Q: The target is prefoldin subunit alpha from Methanothermobacter thermautotrophicus.

Target sequence: MEDQQRLEEIVNQLNIYQSQVELIQQQMEAVRATISELEILEKTLSDIQGKDGSETLVPVGAGSFIKAELKDTSEVIMSVGAGVAIKKNFEDAMESIKSQKNELESTLQKMGENLRKITDIMMKLSPQAEELLKKVRGSGE

Starting antibody Fv, numbered sequentially along each chain: VH: QITLKESGPTLVKPTQTLTLTCTFSGFSLSESGVSASWIRQPPGKALEWLALINSNDRKGNNPSLKSRLTVTKDTSKNQVVLTMTNMDPVDTATYYCARSGDGSPFDYWGQGTLVTVSS VL: DIQMTQSPSSLSTSVGDRVTITCRASQGIWKYFAWYQQKPGKAPKLLIYEASKLQSGVASRFSGSGSGTDFTFTISSLQPEDVATYFCQQYLSYPPTFGQGTKLEIK

Structure prediction before any mutation:
């Protein structure tokens, strides 16, 4: 039946779009988590400024800690990926964090736009599938 | 109030033809958007859809059984009739008639009738 | 034919517990999917259609979710009268096909 074939074709499209929506949502959550980590880093760097010699607790596993002192709070060692870390002073580190956050927020906005485009297509297809289902299962009213 | 009731023999011998009648009330198969189906359930097993007929006399049969099944309706009597040829002991099951409306799944069912196929 | 694989095949739990039953279709059916309840010696009763829509007259403790191939049925708080076998069904393609059922019992 031609209407049954059309219904199944639209359902295939809806299934593919639904999978894409789920993937984009997962990617967006990962990006949001990275932004949150950068915000924590930003606050931590601000909080430790000028506190050389301050005592801190270093976790060593199983809920246990050892004491340490902050040695040099004027610089931070920042990971840049691939197992590489570089030294930055506080101002350069904060500027780098803000730049990374801005890039991630821009990426998140683009992902949101793509999600909306896919959702708009699905909103047009879903009523067509409902109409065809009624035709195939009954009179097609 | 929508109701459906199956009637027919409860015991059939192998090779015989089974004829079951579904009598319903509270709706009509002359009304658009409505279909009636036959569905069976062997003891302890899953439901198996057999056939349907709708208000426009369109018919559908389960491909695995299509040569054995005939479904007809009499809208003046509010009845749907299933005929199933060449019965075999594996066809022993409870036979239900059920209604579908306007793209919905089976929303109203008869109580079912157990048909035993035995020599 | 679209095969419907239901899990678990049986489940025993306590009154008040949350019950979850799953069903997988062998190919995508979008939301053209239903859940039925069947008590011994009785006809199936439609509980949920379009994967998540509650049939009129069905208690609100029953719910469904999912689309595509993976579907979930939930009873939020099991009641004694919910002892039954539960079946899933696809109604996208002919023949409409049913799961083998999940027998739900109270400990």
């Amino acid at each position: 039946m031609e209407d049954q074939q059309r219904l199944e074709e639209i359902v295939n499209q809806l299934n593919i779009y639904q999978s894409q929506v789920e993937l984009i949502q997962q990617q967006m959550e990962a990006v949001r988590a990275t932004i949150s980590e950068l915000e924590i880093l930003e606050k931590t760097l601000s909080d430790i400024q000028g506190k050389d010699g301050s005592e801190t607790l270093v976790p060593v596993g199983a809920g246990s800690f050892i004491k340490a002192e902050l040695k040099d709070t004027s610089e931070v060692i920042m990971s840049v990926g691939a197992g590489v870390a570089i030294k930055k002073n506080f101002e350069d580190a904060m500027e780098s964090i803000k730049s990374q956050k801005n890039e991630l927020e821009s990426t998140l906005q683009k992902m949101g736009e793509n999600l909306r485009k896919i959702t708009d297509i699905m909103m047009k297809l879903s009523p067509q599938a409902e109409e065809l289902l009624k035709k195939v299962r009954g009179s097609g009213e | 109030q929508i109701t459906l009731k199956e009637s027919g023999p409860t015991l059939v011998k192998p090779t015989q033809t089974l004829t079951l009648t579904c009598t319903f009330s509270g709706f009509s198969l002359s009304e658009s958007g409505v279909s009636a189906s036959w569905i069976r359930q062997p003891p302890g097993k899953a439901l198996e859809w057999l056939a349907l007929i709708n208000s426009n006399d369109r018919k559908g049969n389960n491909p695995s059984l299509k040569s054995r099944l005939t479904v007809t309706k009499d809208t003046s009597k509010n009845q749907v009739v299933l005929t199933m040829t060449n019965m075999d002991p594996v066809d022993t099951a409870t036979y239900y008639c059920a209604r579908s409306g306007d793209g919905s799944p089976f929303d109203y069912w008869g109580q079912g009738t157990l048909v035993t196929v035995s020599s | 034919d679209i095969q419907m694989t239901q899990s678990p095949s049986s489940l025993s739990t306590s009154v008040g517990d949350r019950v979850t039953i799953t069903c997988r279709a062998s190919q995508g059916i979008w939301k053209y999917f239903a859940w039925y309840q069947q008590k011994p010696g009785k006809a199936p009763k439609l509980l949920i259609y379009e994967a998540s829509k509650l049939q009129s007259g069905v208690a609100s403790r029953f719910s469904g979710s999912g689309s595509g191939t993976d579907f979930t049925f939930t009873i939020s708080s099991l009641q004694p009268e919910d002892v039954a076998t539960y079946f899933c069904q696809q109604y996208l393609s002919y023949p409409p096909t049913f799961g083998q059922g999940t027998k739900l019992e109270i400990k």

A: The structures and binding effects discussed here are all computed predictions, not measurements.

Q: What does light-chain W30Y+E50N, in CDR-L1 and CDR-L2, do to the strength of the complex?

A: The starting design has no reliable pose, so the old contacts are unknown. The mutations are predicted to weaken the complex. The variant cannot be placed reliably either, leaving the loss unexplained.

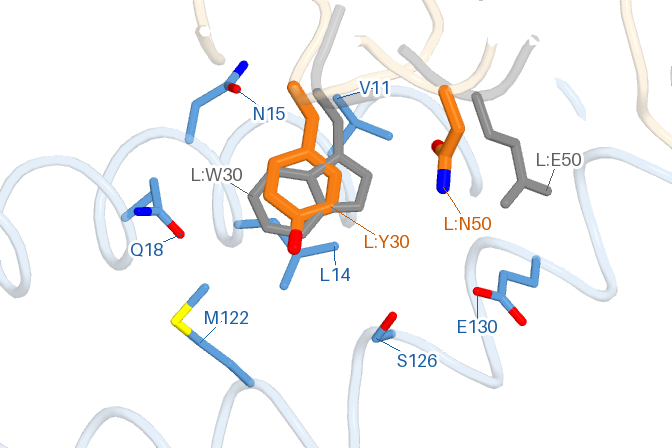
Light-chain W30Y+E50N, with old side chains gray, new ones orange, and target residues including L14, N15 and E130 blue. Dashes in these pictures mark polar contacts in a single prediction; the text goes by what most predictions agree on, which may be fewer bonds.

Q: What is the binding consequence of heavy-chain R58K + light-chain Y94L, in CDR-H2 and CDR-L3?

A: Predicted binding is enhanced, and this becomes the parent sequence. A credible pose emerges, with light-chain L94 against the target's G138–G140 loop and heavy-chain K58 grazing target S139. Smaller side chains may let that loop approach, though neither mutation is isolated.

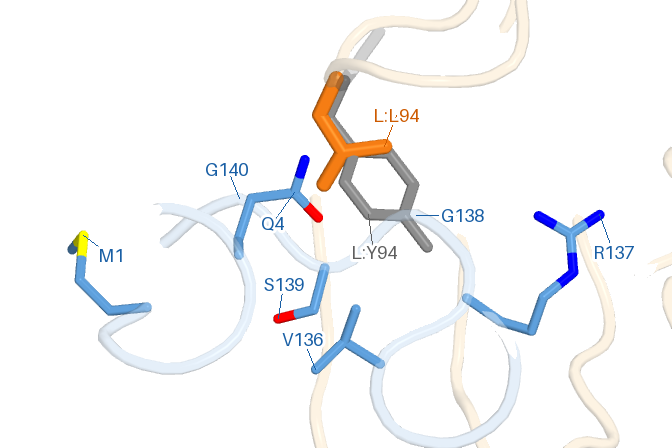
Light-chain Y94L with target R137, G138, S139 and G140.

Q: How does heavy-chain S104G + light-chain W30Y affect affinity?

A: Heavy-chain S104, in CDR-H3, hydrogen-bonds through its backbone to target R137. Light-chain W30 lies against target V11, L14 and N15, its backbone bonded to N15. Predicted affinity probably decreases, so the parent sequence stays.

The pose shifts and the glycine makes no lasting contact, while the tyrosine keeps the backbone bond and meets target L14 and M122. Glycine may loosen CDR-H3's hold on target R137.

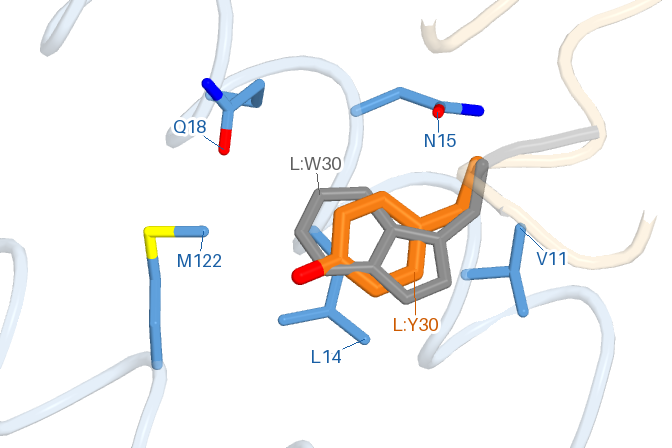
Light-chain W30Y with target V11, L14, N15 and M122.

Q: How does heavy-chain S104G + light-chain I29F+W30Y fare against the parent sequence?

A: This repeats those mutations and also replaces CDR-L1's I29, which only brushes target V11 and N15. It probably fares worse in the predictions and is dropped.

The phenylalanine merely skims target N15. Light-chain Y30 gains a hydrogen bond to target S126, but CDR-H3 again loses its bonds to target R137, a plausible shared cost.

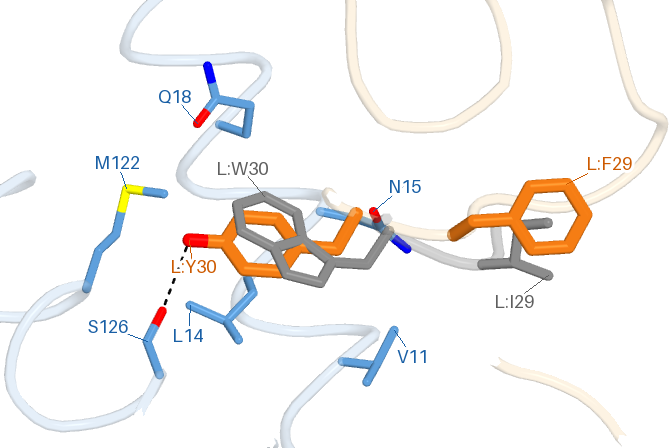
Light-chain I29F+W30Y with target L14, N15, Q18, M122 and S126.

Q: What is the expected binding outcome of light-chain W30Y+S93K?

A: The tryptophan covers target V11, L14 and N15, and the CDR-L3 serine hydrogen-bonds to target E8. Improved binding is expected, making this the parent sequence.

The tyrosine again meets target L14 and M122, and the lysine forms a salt bridge with target E8. Since the earlier tyrosine variants did not gain, charge pairing is an attractive explanation, though their other mutations cloud the comparison.

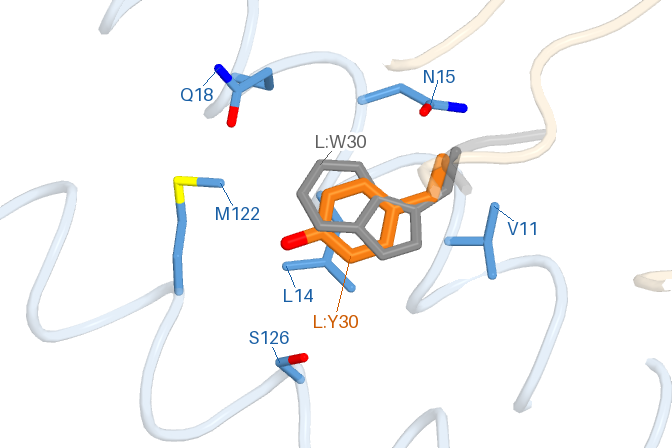
Light-chain W30Y with target L14, N15 and M122.

Q: What does heavy-chain D102W + light-chain Y30F+L92E do to the complex?

A: CDR-H3's D102 contacts target K134, R137 and S139. Light-chain Y30 rests on target L14 and M122, and CDR-L3's L92 on target L7 and V11. The modelled complex weakens, and the parent sequence stands.

The antibody docks differently: tryptophan meets target I77, A85 and K87, glutamate bonds backbone to backbone with target G81, and phenylalanine has no steady partner. Removing an acid from basic neighbours and placing one on a hydrophobic patch likely disfavors the original site.

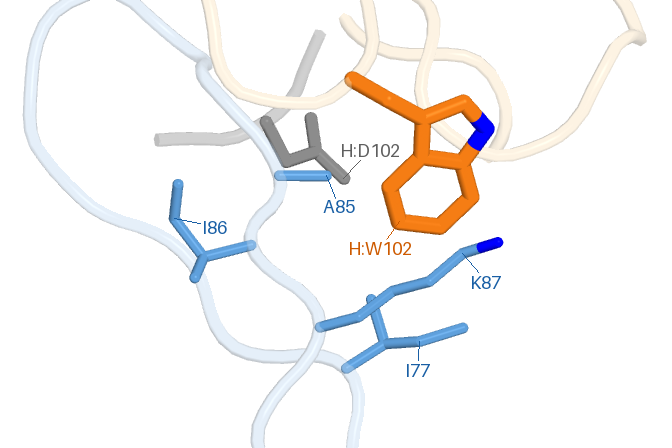
Heavy-chain D102W with target I77, A85 and K87, the parent overlaid on the variant's pose.

Q: And the binding consequence of heavy-chain G103V + light-chain Y30F?

A: CDR-H3's G103 lightly touches target L133 and R137, while the tyrosine sits on target L14 and M122. Computed binding is reduced, so neither mutation is kept.

Valine settles against target L133, and phenylalanine retains the tyrosine's contacts, adding target Q18. These contacts do not explain the loss.

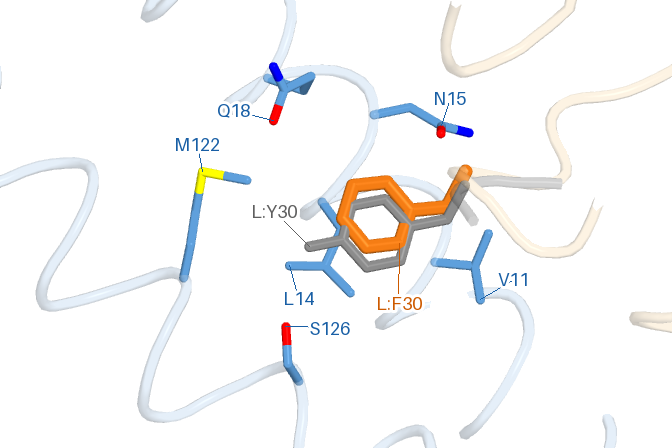
Light-chain Y30F with target L14, Q18 and M122.

Q: What effect does light-chain I29M+L92Y have on affinity?

A: The isoleucine brushes target V11 and N15, and the leucine covers target L7 and V11. No discernible effect is predicted, and the parent sequence remains.

The pose differs, however, with tyrosine at target T34, G81 and Q100 and methionine grazing target E103 and L104. The tie therefore says little about tyrosine's fit at the original patch.

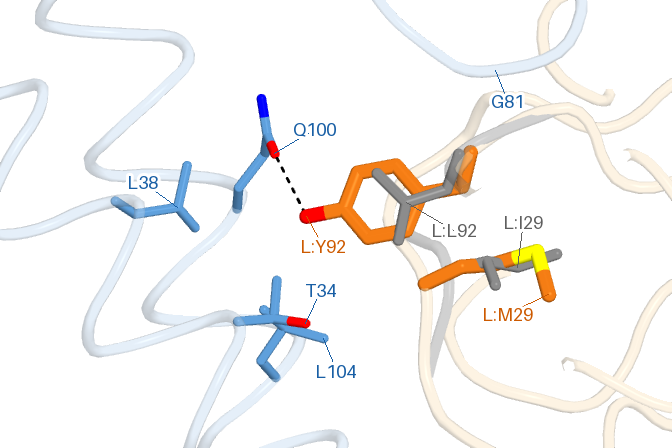
Light-chain I29M+L92Y with target T34, G81, Q100 and L104, the parent overlaid on the variant's pose.

Q: How does heavy-chain K58R + light-chain Y30W compare?

A: The lysine hydrogen-bonds to target V136's backbone and touches target G138; the tyrosine contacts target L14 and M122. Restoring these starting residues probably fares worse in the predictions, so the parent sequence holds.

Arginine only skims target K135 and E141. Tryptophan covers more of the target, but light-chain K93 loses its salt bridge. Lost polar contacts may outweigh the extra packing.

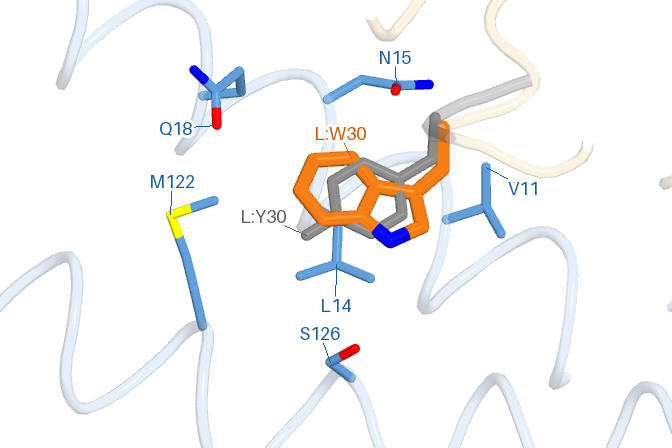
Light-chain Y30W with target V11, L14, Q18 and M122.

Q: What is expected from heavy-chain S32P + light-chain Y32F?

A: The CDR-H1 serine has no stable target contact, while the CDR-L1 tyrosine lies against target V11 and L133. Binding is expected to be about unchanged, and neither mutation is carried forward.

Proline also stays clear, while phenylalanine keeps both contacts and adds target A129 and E130. The ring seems to matter more than its hydroxyl.

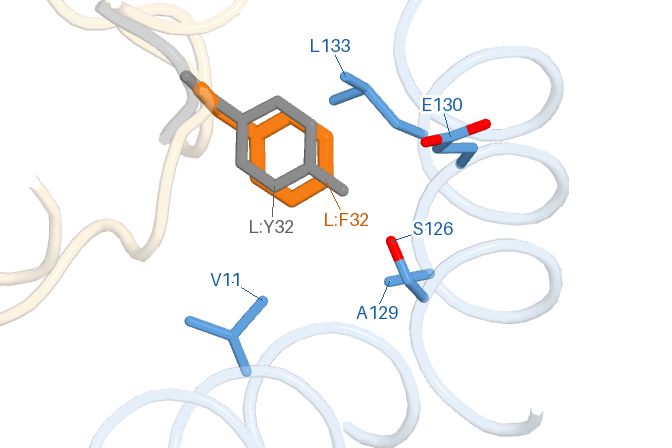
Light-chain Y32F with target V11, A129, E130 and L133.

Q: What does heavy-chain K58R + light-chain Y30W+L94Y do to the complex's strength?

A: The lysine holds target V136 and G138, the tyrosine target L14 and M122, and the leucine now target R137. The mutations are predicted to weaken the complex and are discarded.

Arginine reaches target G140 and E141, tryptophan again spreads more widely, and light-chain Y94 still meets target R137. The contacts offer no clear cause.

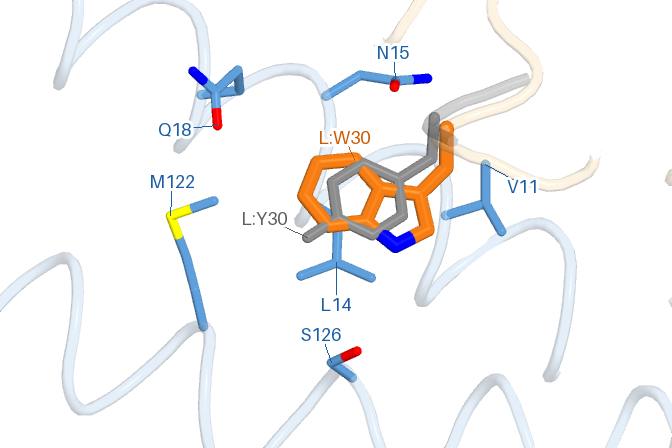
Light-chain Y30W with target V11, L14, N15, Q18 and M122.

Q: What follows for binding from heavy-chain N56I + light-chain L92W?

A: CDR-H2's N56 hydrogen-bonds to target G138's backbone, and the leucine sits on target L7 and V11. Predicted binding is greatly reduced, so the parent sequence stays.

No dependable pose remains. Isoleucine cannot make that side-chain bond, and tryptophan may crowd the leucine's patch; either could be responsible.

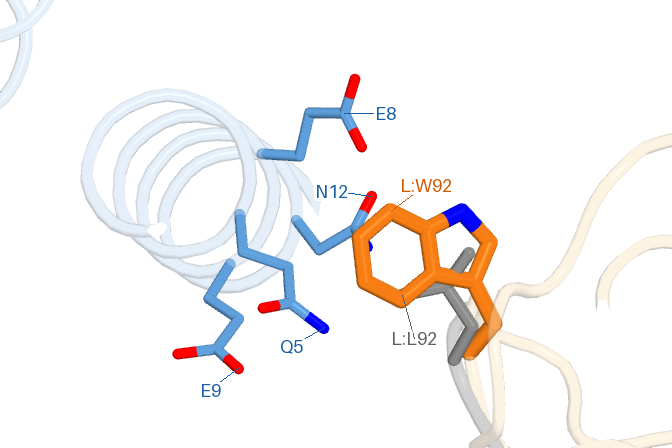
Light-chain L92W with target Q5, E8, E9 and N12, the parent overlaid on the variant's pose.

Q: How does affinity respond to heavy-chain N54Q + light-chain L92Y?

A: CDR-H2's N54 also bonds to target G138's backbone, and the leucine contacts target L7 and V11. Computed affinity decreases sharply, and the variant is dropped.

Again the antibody cannot be placed with confidence. Glutamine's extra length may misplace the amide, while tyrosine may fit the leucine's patch poorly.

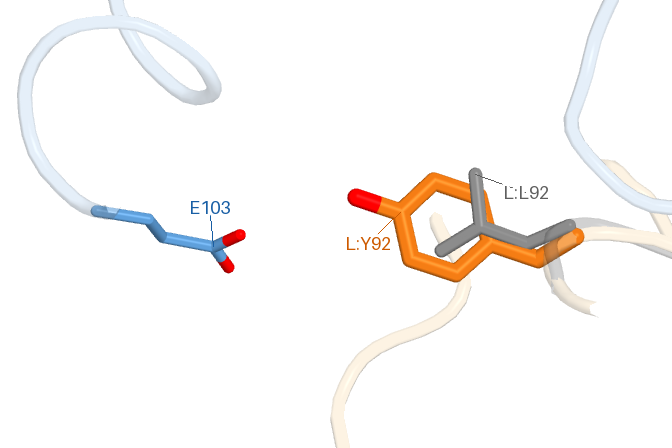
Light-chain L92Y with target E103, the parent overlaid on the variant's pose.

Q: How does heavy-chain L29I+G101E + light-chain P96L fare?

A: The old residues, in CDR-H1, CDR-H3 and CDR-L3 respectively, make no steady contact with the target. The variant is predicted to fare better and becomes the parent sequence.

Light-chain L96 just grazes target R137, and the other two still lack stable contacts. That hardly explains the gain, though altered loop shape might contribute.

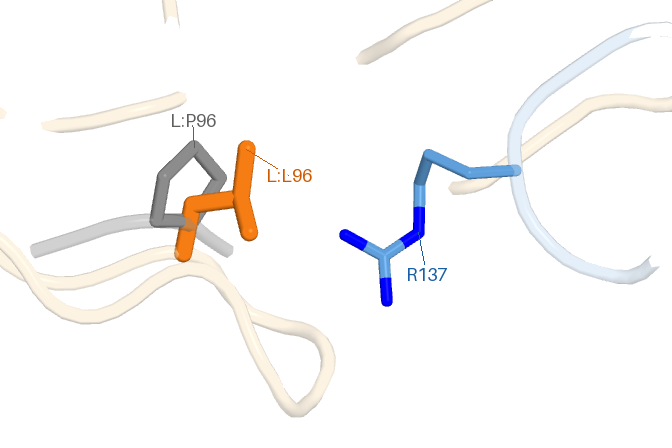
Light-chain P96L with target R137.

Q: Which design is best overall?

A: That last variant, carrying heavy-chain L29I+R58K+G101E and light-chain W30Y+S93K+Y94L+P96L. It is predicted to bind far better than the start, with moderate confidence in its interface.

Final sequence: VH: QITLKESGPTLVKPTQTLTLTCTFSGFSISESGVSASWIRQPPGKALEWLALINSNDKKGNNPSLKSRLTVTKDTSKNQVVLTMTNMDPVDTATYYCARSEDGSPFDYWGQGTLVTVSS VL: DIQMTQSPSSLSTSVGDRVTITCRASQGIYKYFAWYQQKPGKAPKLLIYEASKLQSGVASRFSGSGSGTDFTFTISSLQPEDVATYFCQQYLKLPLTFGQGTKLEIK

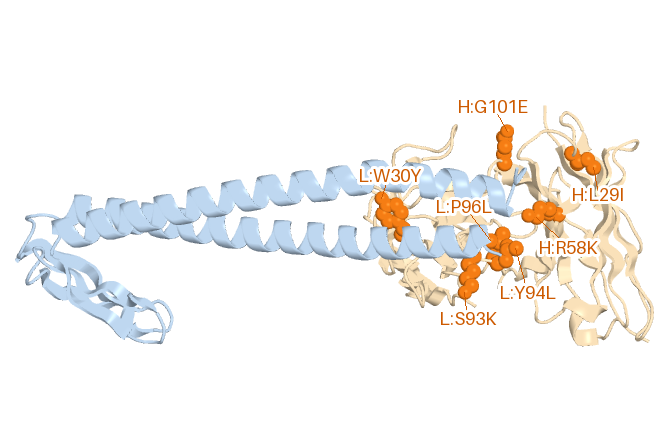
The whole final complex, target pale blue and binder pale orange, with side chains differing from the start as orange spheres.

Q: What does this target want from a binder?

A: On the target's helices, the predictions favor nonpolar packing by the light chain: Y30 against target L14 and M122, aromatic rings at 32 and 91 against target L133, and L92 against target L7 and V11. Complementary charges surround them, with light-chain K93 near target E8, light-chain K31 at target E130, and heavy-chain D102 at target K134.

Around target R137–S139, they favor light-chain L94 and the short amides of heavy-chain N54 and N56, along with lysine over arginine at heavy-chain 58.

They argue against acidic or aromatic residues at light-chain 92, which always accompany a changed or uncertain pose, and against replacing those asparagines or heavy-chain residues 102–104. Every variant combines mutations, so each single-position preference remains an inference.